Interviewer: The target is a DUF2442 domain-containing protein from a candidate division KSB1 bacterium: MPHYIKDVTPLEKFCLKVAFRNGEIRVFDVMPYLNGPIFEPLHDPKYFSLVAVDDISGSIFWPNGADFCPDFVYSLPDVSIKEAATVKMATELV

The starting binder is a nanobody: QVQLQQSGGGLVQAGGSLRLSCAASGRNVIILDMGWFRQAPGKEREFVGGIIVDDGSTTYADSVRGRFTISRDDAKATVYLQMNSLKPEDTAVYYCATIYKDLDDDTPRKRMIWGQGTQVTVSS

Here is the predicted structure of the unmutated complex.
């Protein structure tokens, strides 16, 4: 069964919080994959924040049609533990 | 829920012009973006151009820049695609799409939906 996406939330530093229809919630760093002309506008955080779910395909899209298919997203490392540790370290340094 | 109603399209000779319309309707929604895409037979769907509602900025694919213009009528929640200097390679089914927030949700989420498509045929 494809890993269809139910919801997406843009986070800081080009991360995405992704809820899958199977109930999993993961956080992905997509910065390494924002390459090529169609992804160039996504380097603007305001544009990046416009990401939305297409409920029919279960994929995520930006206004210019840049997309990631759900199985590709599911294959990426879940950085939720790394993101939480990063926030914790920043708080401890302050 | 948002609904998109497309209109316009048809057959035109090369060098001609057409204007496509995409009207959005729905209760308690905020439209964030309206975009145009096209798909020719046997080819992948491609981005044509779009407008970000918040600041009015427009973006166009290189293949249509200078020939196509996006405009909007906020009172009618409608976006237009003015297509000038049409070429046979512009022949495709044209889709509008929108990214919106549904304000009836407890946590408003961004959703994307597509119109049902309008055929544009440019004869040589």
């Amino acid at each position: 069964m494809p890993h269809y996406i139910k919801d997406v939330t843009p986070l800081e530093k080009f991360c995405l919080k992704v809820a899958f229809r199977n109930g999993e919630i993961r956080v992905f760093d997509v910065m390494p994959y924002l390459n090529g002309p169609i992804f160039e506008p996504l380097h603007d955080p305001k544009y990046f924040s416009l990401v939305a779910v297409d409920d029919i395909s279960g994929s995520i899209f930006w206004p210019n049609g840049a997309d990631f298919c759900p199985d590709f997203v599911y294959s990426l490392p879940d950085v939720s533990i790394k993101e939480a540790a990063t926030v914790k370290m920043a708080t401890e340094l302050v | 829920q948002v609904q998109l109603q497309q209109s316009g399209g048809g057959l035109v000779q090369a060098g001609g012009s057409l204007r496509l319309s995409c009207a959005a309707s729905g209760r308690n929604v905020i439209i964030l973006d309206m975009g145009w895409f096209r798909q020719a037979p046997g080819k992948e769907r491609e981005f044509v151009g779009g407008i970000i509602v918040d600041d009015g900025s427009t973006t166009y694919a290189d293949s249509v820049r200078g020939r196509f213009t996006i405009s909007r009528d906020d009172a009618k929640a409608t976006v237009y695609l003015q297509m000038n200097s049409l070429k046979p390679e512009d022949t495709a089914v044209y889709y509008c799409a929108t990214i919106y927030k549904d304000l009836d949700d407890d946590t408003p989420r961004k959703r994307m939906i597509w119109g049902q498509g309008t055929q544009v045929t440019v004869s040589s």

Where do they meet?

Designer: The structures and binding effects are all computed, not measured, and may be mistaken. Numbering is sequential along each chain, with no antibody scheme. The binder's CDR1 and CDR2 loops rest on target Leu50 and Pro63, and its framework touches target Asn64. CDR3 runs past target Ala52 and Phe61 and forms salt bridges with target Asp7 and Asp55.

Interviewer: Binder Asp33, in CDR1, touches target Pro63. Does Asp33Glu weaken or strengthen the grip?

Designer: It weakens the predicted grip greatly, so the starting design remains the incumbent, our best so far. The variant has no reliable placement on the target, leaving the cause unclear.

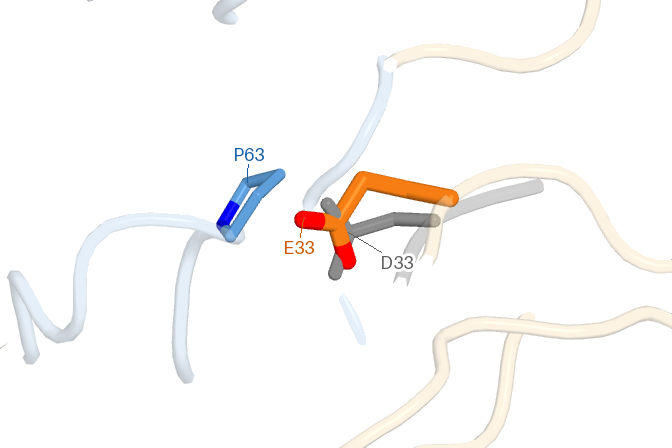
Asp33Glu beside target Pro63, with the old side chain gray, the new one orange and the target blue. These views use one predicted model apiece and draw its polar contacts as dashes; the text goes by what most predictions agree on, which may be fewer bonds.

Interviewer: In CDR3, Ile99 lies against target Ala52, Trp62 and Pro63. Does Ile99Leu hold on as well?

Designer: Yes, and it is predicted to hold better, becoming the incumbent. Leucine meets target Leu50, Phe61 and Pro63, so branching farther from the backbone probably suits this hydrophobic patch. Other contacts shift too: binder Ile52 leaves target Pro63 for Lys46 and Tyr47.

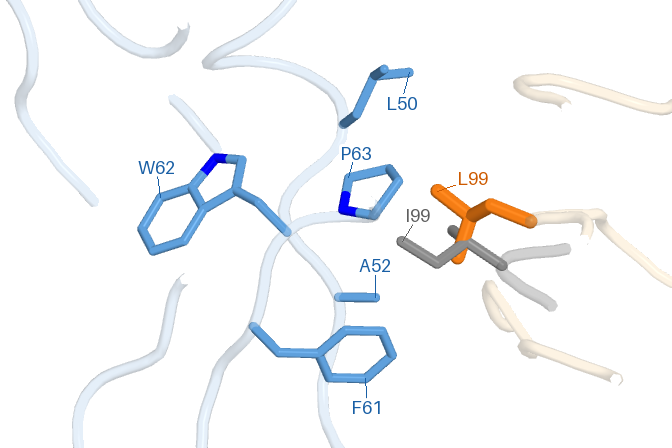
Ile99Leu among target Leu50, Ala52, Phe61, Trp62 and Pro63.

Interviewer: Thr59, in the incumbent's CDR2, touches target Pro41. Does Thr59Val make the association less stable?

Designer: Yes, far less stable in the prediction, and threonine stays. No dependable bound arrangement emerges, so contacts cannot explain why exchanging a hydroxyl for a methyl costs so much.

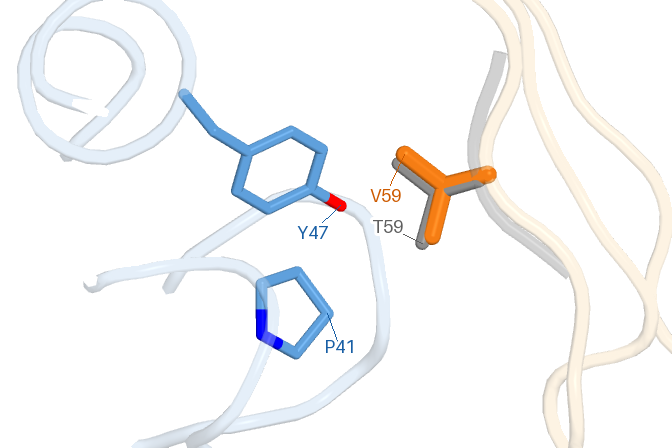
Thr59Val laid onto the earlier design's pose, near target Pro41 and Tyr47.

Interviewer: Binder Asp33 now touches target Leu50 and Pro63. Would Asp33His improve on the incumbent?

Designer: Yes, it is a predicted improvement, carried forward alongside Leu99. Histidine keeps both contacts, rests against target Tyr47 and hydrogen-bonds to it. Binder Asp54 also gains a salt bridge to target Lys46. A compact ring that can both pack and hydrogen-bond seems well suited here.

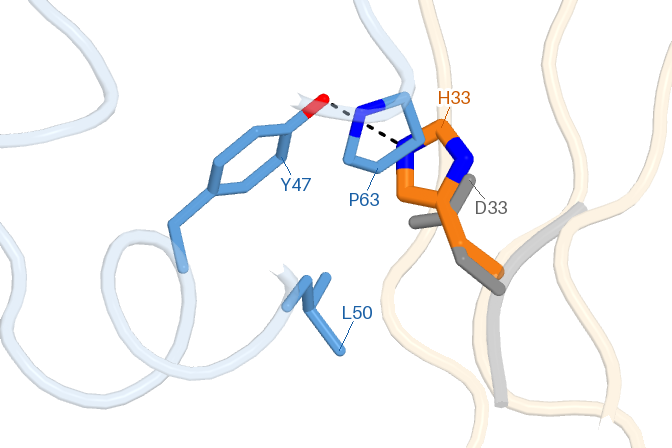
Asp33His with target Tyr47, Leu50 and Pro63.

Interviewer: His33Leu replaces that ring beside target Tyr47, Leu50 and Pro63. Does binding go down?

Designer: Yes, predicted binding falls sharply, so histidine stays. Leucine touches the same residues but cannot make the hydrogen bond, and binder Leu99 loses target Phe61. Either loss could contribute.

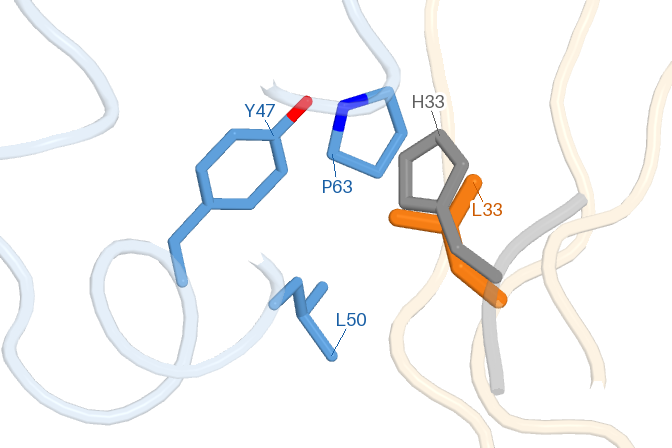
His33Leu with target Tyr47, Leu50 and Pro63.

Interviewer: Binder Leu99 sits against target Leu50, Phe61 and Pro63. Does Leu99Phe loosen or tighten the grip?

Designer: It loosens the modelled grip, and leucine is retained. Phenylalanine keeps those neighbors and adds target Ala52, but its larger, rigid ring may fit less comfortably. Touching more need not mean fitting better.

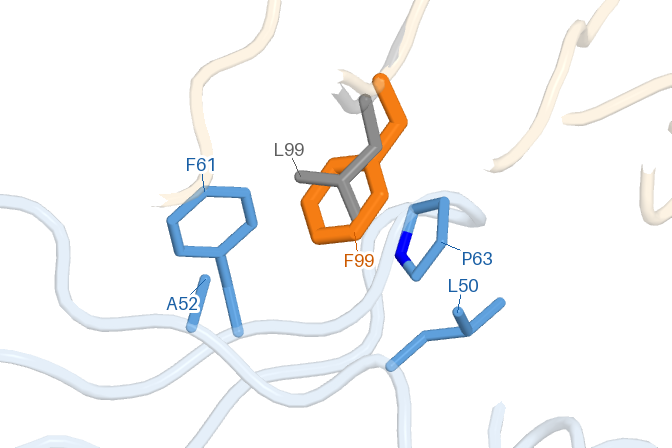
Leu99Phe among target Leu50, Ala52, Phe61 and Pro63.

Interviewer: Met112, in CDR3, leans on target Phe61 and Pro63. Does Met112Gln hold on as well as before?

Designer: Yes, about as well by prediction, which leaves the incumbent in place. Glutamine keeps target Phe61 but gives up Pro63, suggesting that this position can spare that contact and accept a polar side chain of similar length.

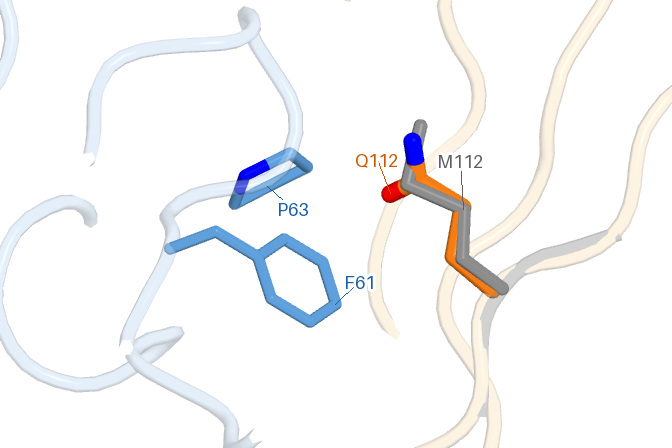
Met112Gln beside target Phe61 and Pro63.

Interviewer: Binder His33 hydrogen-bonds to target Tyr47 and touches Leu50 and Pro63. Does His33Tyr destabilize the association?

Designer: Yes, the computed association is less stable, and histidine stays. Tyrosine contacts all three without forming the hydrogen bond. An aromatic ring alone seems insufficient, and its hydroxyl may lie too far out to stand in for histidine's nitrogen.

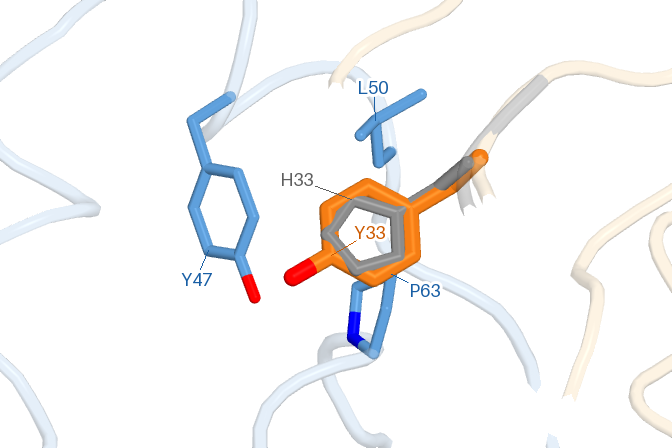
His33Tyr with target Tyr47, Leu50 and Pro63.

Interviewer: Ile52, in CDR2, contacts target Lys46, Tyr47 and Leu50. Would switching to Ile52Val give a better binder?

Designer: No, it is predicted to be a lateral step and is not kept. The smaller valine reaches only target Tyr47, while binder Phe37 picks up target Gly65. Isoleucine's extra reach apparently matters little.

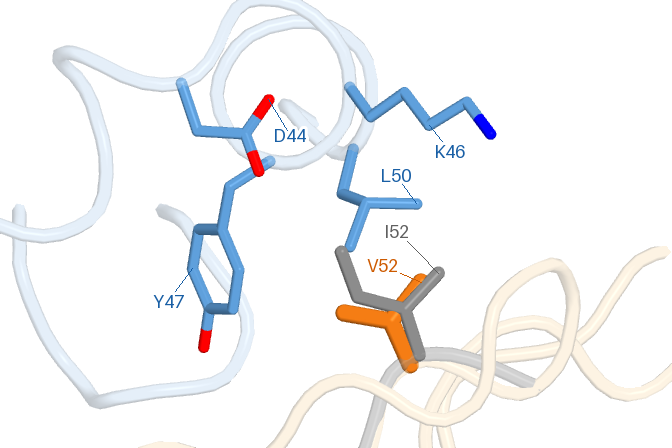
Ile52Val near target Asp44, Lys46, Tyr47 and Leu50.

Interviewer: Binder Thr59 still rests on target Pro41. After Thr59Ile, does binding drop?

Designer: No, predicted binding stays level, and the incumbent stands. Isoleucine touches target Pro41 and Tyr47. It lacks a hydroxyl just as valine does, so that loss alone is unlikely to explain the valine result, although that substitution was made before the binder had His33.

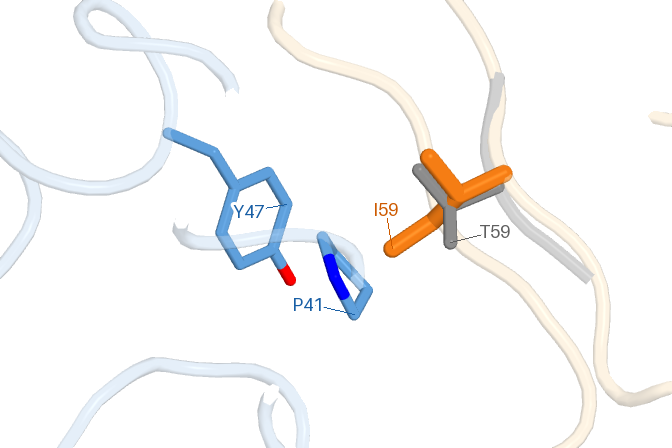
Thr59Ile beside target Pro41 and Tyr47.

Interviewer: His33Met puts a flexible chain where the binder's ring meets target Tyr47, Leu50 and Pro63. Is the grip weaker or stronger?

Designer: Much weaker in the prediction, so it is set aside. Like leucine, methionine keeps those neighbors without the hydrogen bond, and binder Leu99 again loses target Phe61. Hydrophobic contact seems a poor replacement for what histidine supplies.

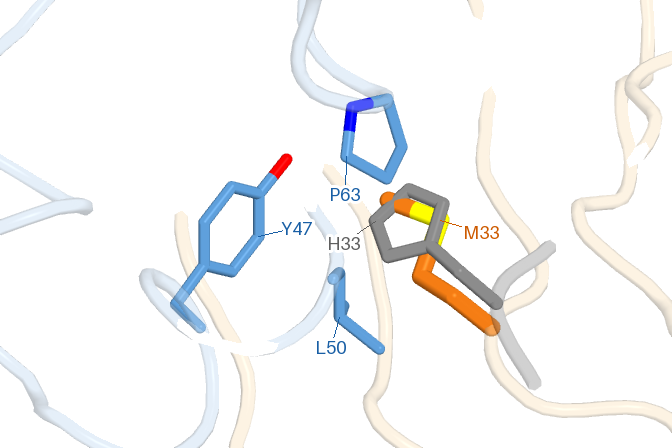
His33Met with target Tyr47, Leu50 and Pro63.

Interviewer: Leu32, in CDR1, only grazes target Leu50. Does Leu32Met keep the same hold?

Designer: Yes, the expected hold is about equal, and leucine stays. Methionine settles more fully against target Leu50, but that extra contact appears to add little.

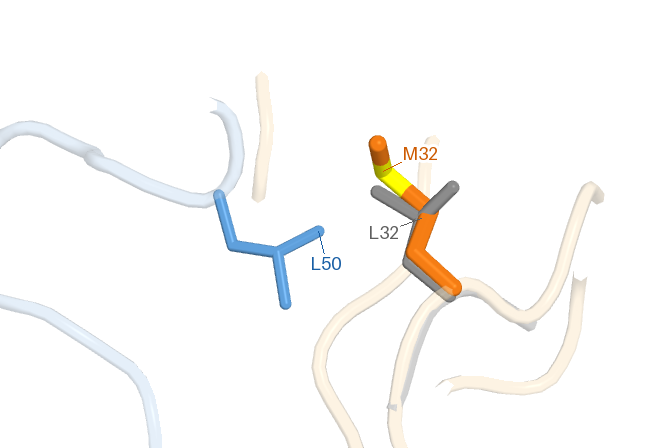
Leu32Met beside target Leu50.

Interviewer: Arg109, in CDR3, hydrogen-bonds to the backbone of target Lys6 and forms salt bridges with target Asp7 and Asp55. Does Arg109Lys make the complex less stable?

Designer: No, modelled stability is about the same, and arginine remains. Lysine loses target Asp7 but keeps the backbone bond and the bridge to target Asp55. A positive charge on a long chain may be enough.

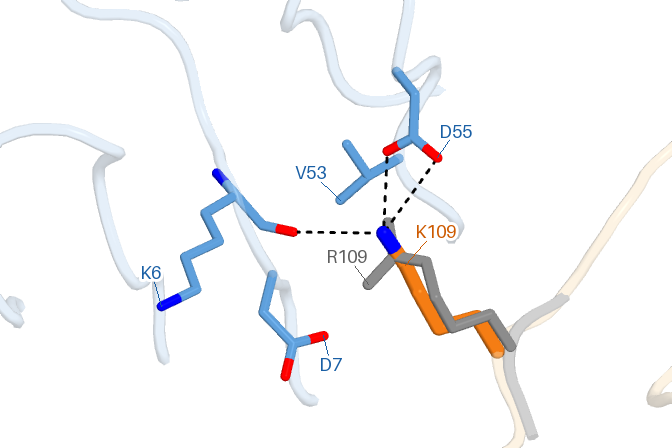
Arg109Lys near target Lys6, Asp7, Val53 and Asp55.

Interviewer: Binder Ile52 spans target Lys46, Tyr47 and Leu50. Would Ile52Met be an advance on the incumbent?

Designer: No, the prediction is a sideways move, so isoleucine stays. Methionine touches the same residues, and binder Leu32 gains packing against target Leu50. Together with valine, this suggests a position tolerant of different hydrophobic shapes.

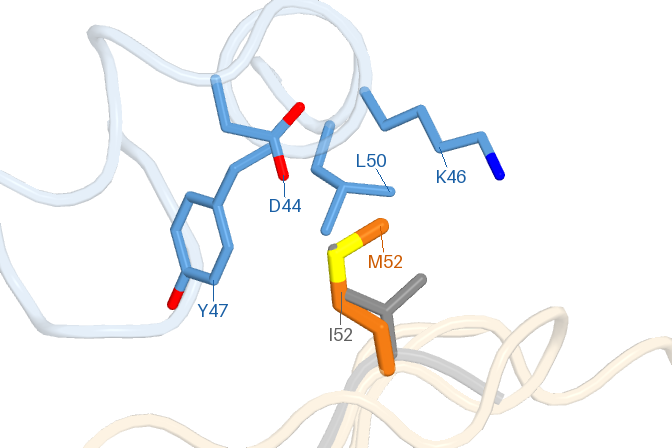
Ile52Met near target Asp44, Lys46, Tyr47 and Leu50.

Interviewer: Thr107, in CDR3, makes no lasting contact with the target. Does binding decline after Thr107Ser?

Designer: No, computed binding is essentially unchanged, and the substitution is not adopted. Serine makes no consistent contact either, which probably explains why the missing methyl hardly matters.

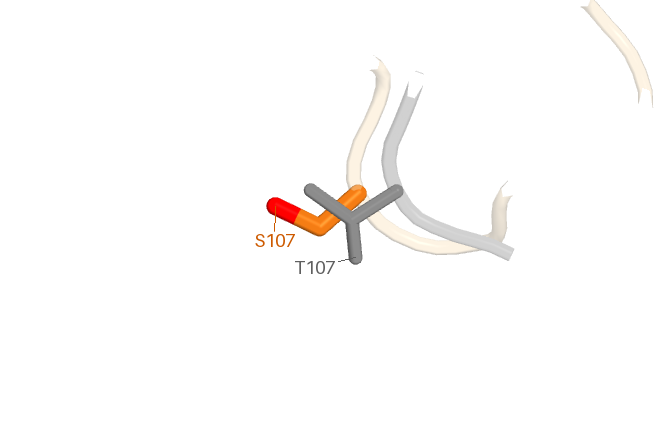
Thr107Ser, with no target residue close enough to draw.

Interviewer: Leu99Arg changes the binder residue lying against target Leu50, Phe61 and Pro63. Does it strengthen or weaken the grip?

Designer: It weakens the predicted grip severely, and leucine stays. The variant has no trustworthy bound position. A plausible reason is that a long, charged side chain is costly to bury against a hydrophobic patch.

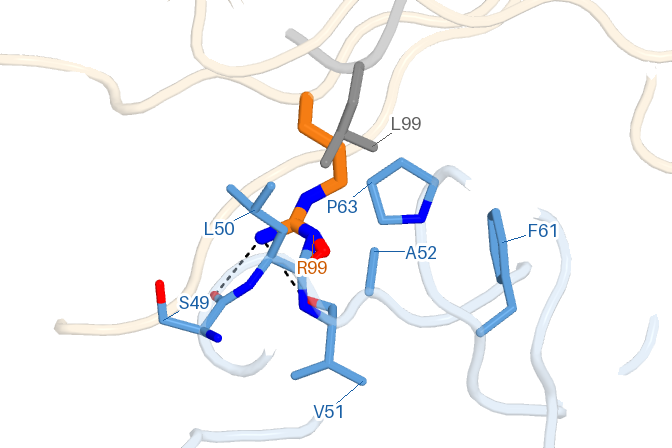
Leu99Arg among target Ser49, Leu50, Val51, Ala52, Phe61 and Pro63.

Interviewer: Which design comes out best overall?

Designer: Asp33His/Ile99Leu, which is predicted to bind far better than the start and has a confidently modelled interface: QVQLQQSGGGLVQAGGSLRLSCAASGRNVIILHMGWFRQAPGKEREFVGGIIVDDGSTTYADSVRGRFTISRDDAKATVYLQMNSLKPEDTAVYYCATLYKDLDDDTPRKRMIWGQGTQVTVSS

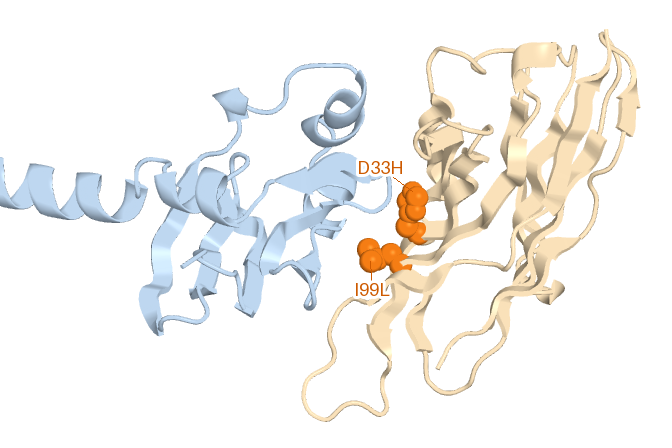
The whole complex, with the target pale blue, the binder pale orange and the Asp33His/Ile99Leu side chains as orange spheres.

Interviewer: What does this target want from a binder?

Designer: The predictions favor a well-fitted cover over target Tyr47, Leu50, Phe61 and Pro63. That means histidine at binder position 33, combining packing with a hydrogen bond, and a medium-sized aliphatic side chain, leucine, at 99. Around them, binder Phe37 and Phe47 meet target Asn64, binder Asp54 pairs with target Lys46, and binder Lys110 hydrogen-bonds to the target backbone, though no step tests these.

Other binder positions look more forgiving: 109 accepts either arginine or lysine, 32 and 52 accept other hydrophobic side chains, 112 accepts glutamine and 107 serine, all without predicted gain. Position 59 calls for caution, given its mixed results. The predictions argue against glutamate, leucine, methionine or tyrosine at 33, and against phenylalanine's bulk or, especially, arginine at 99.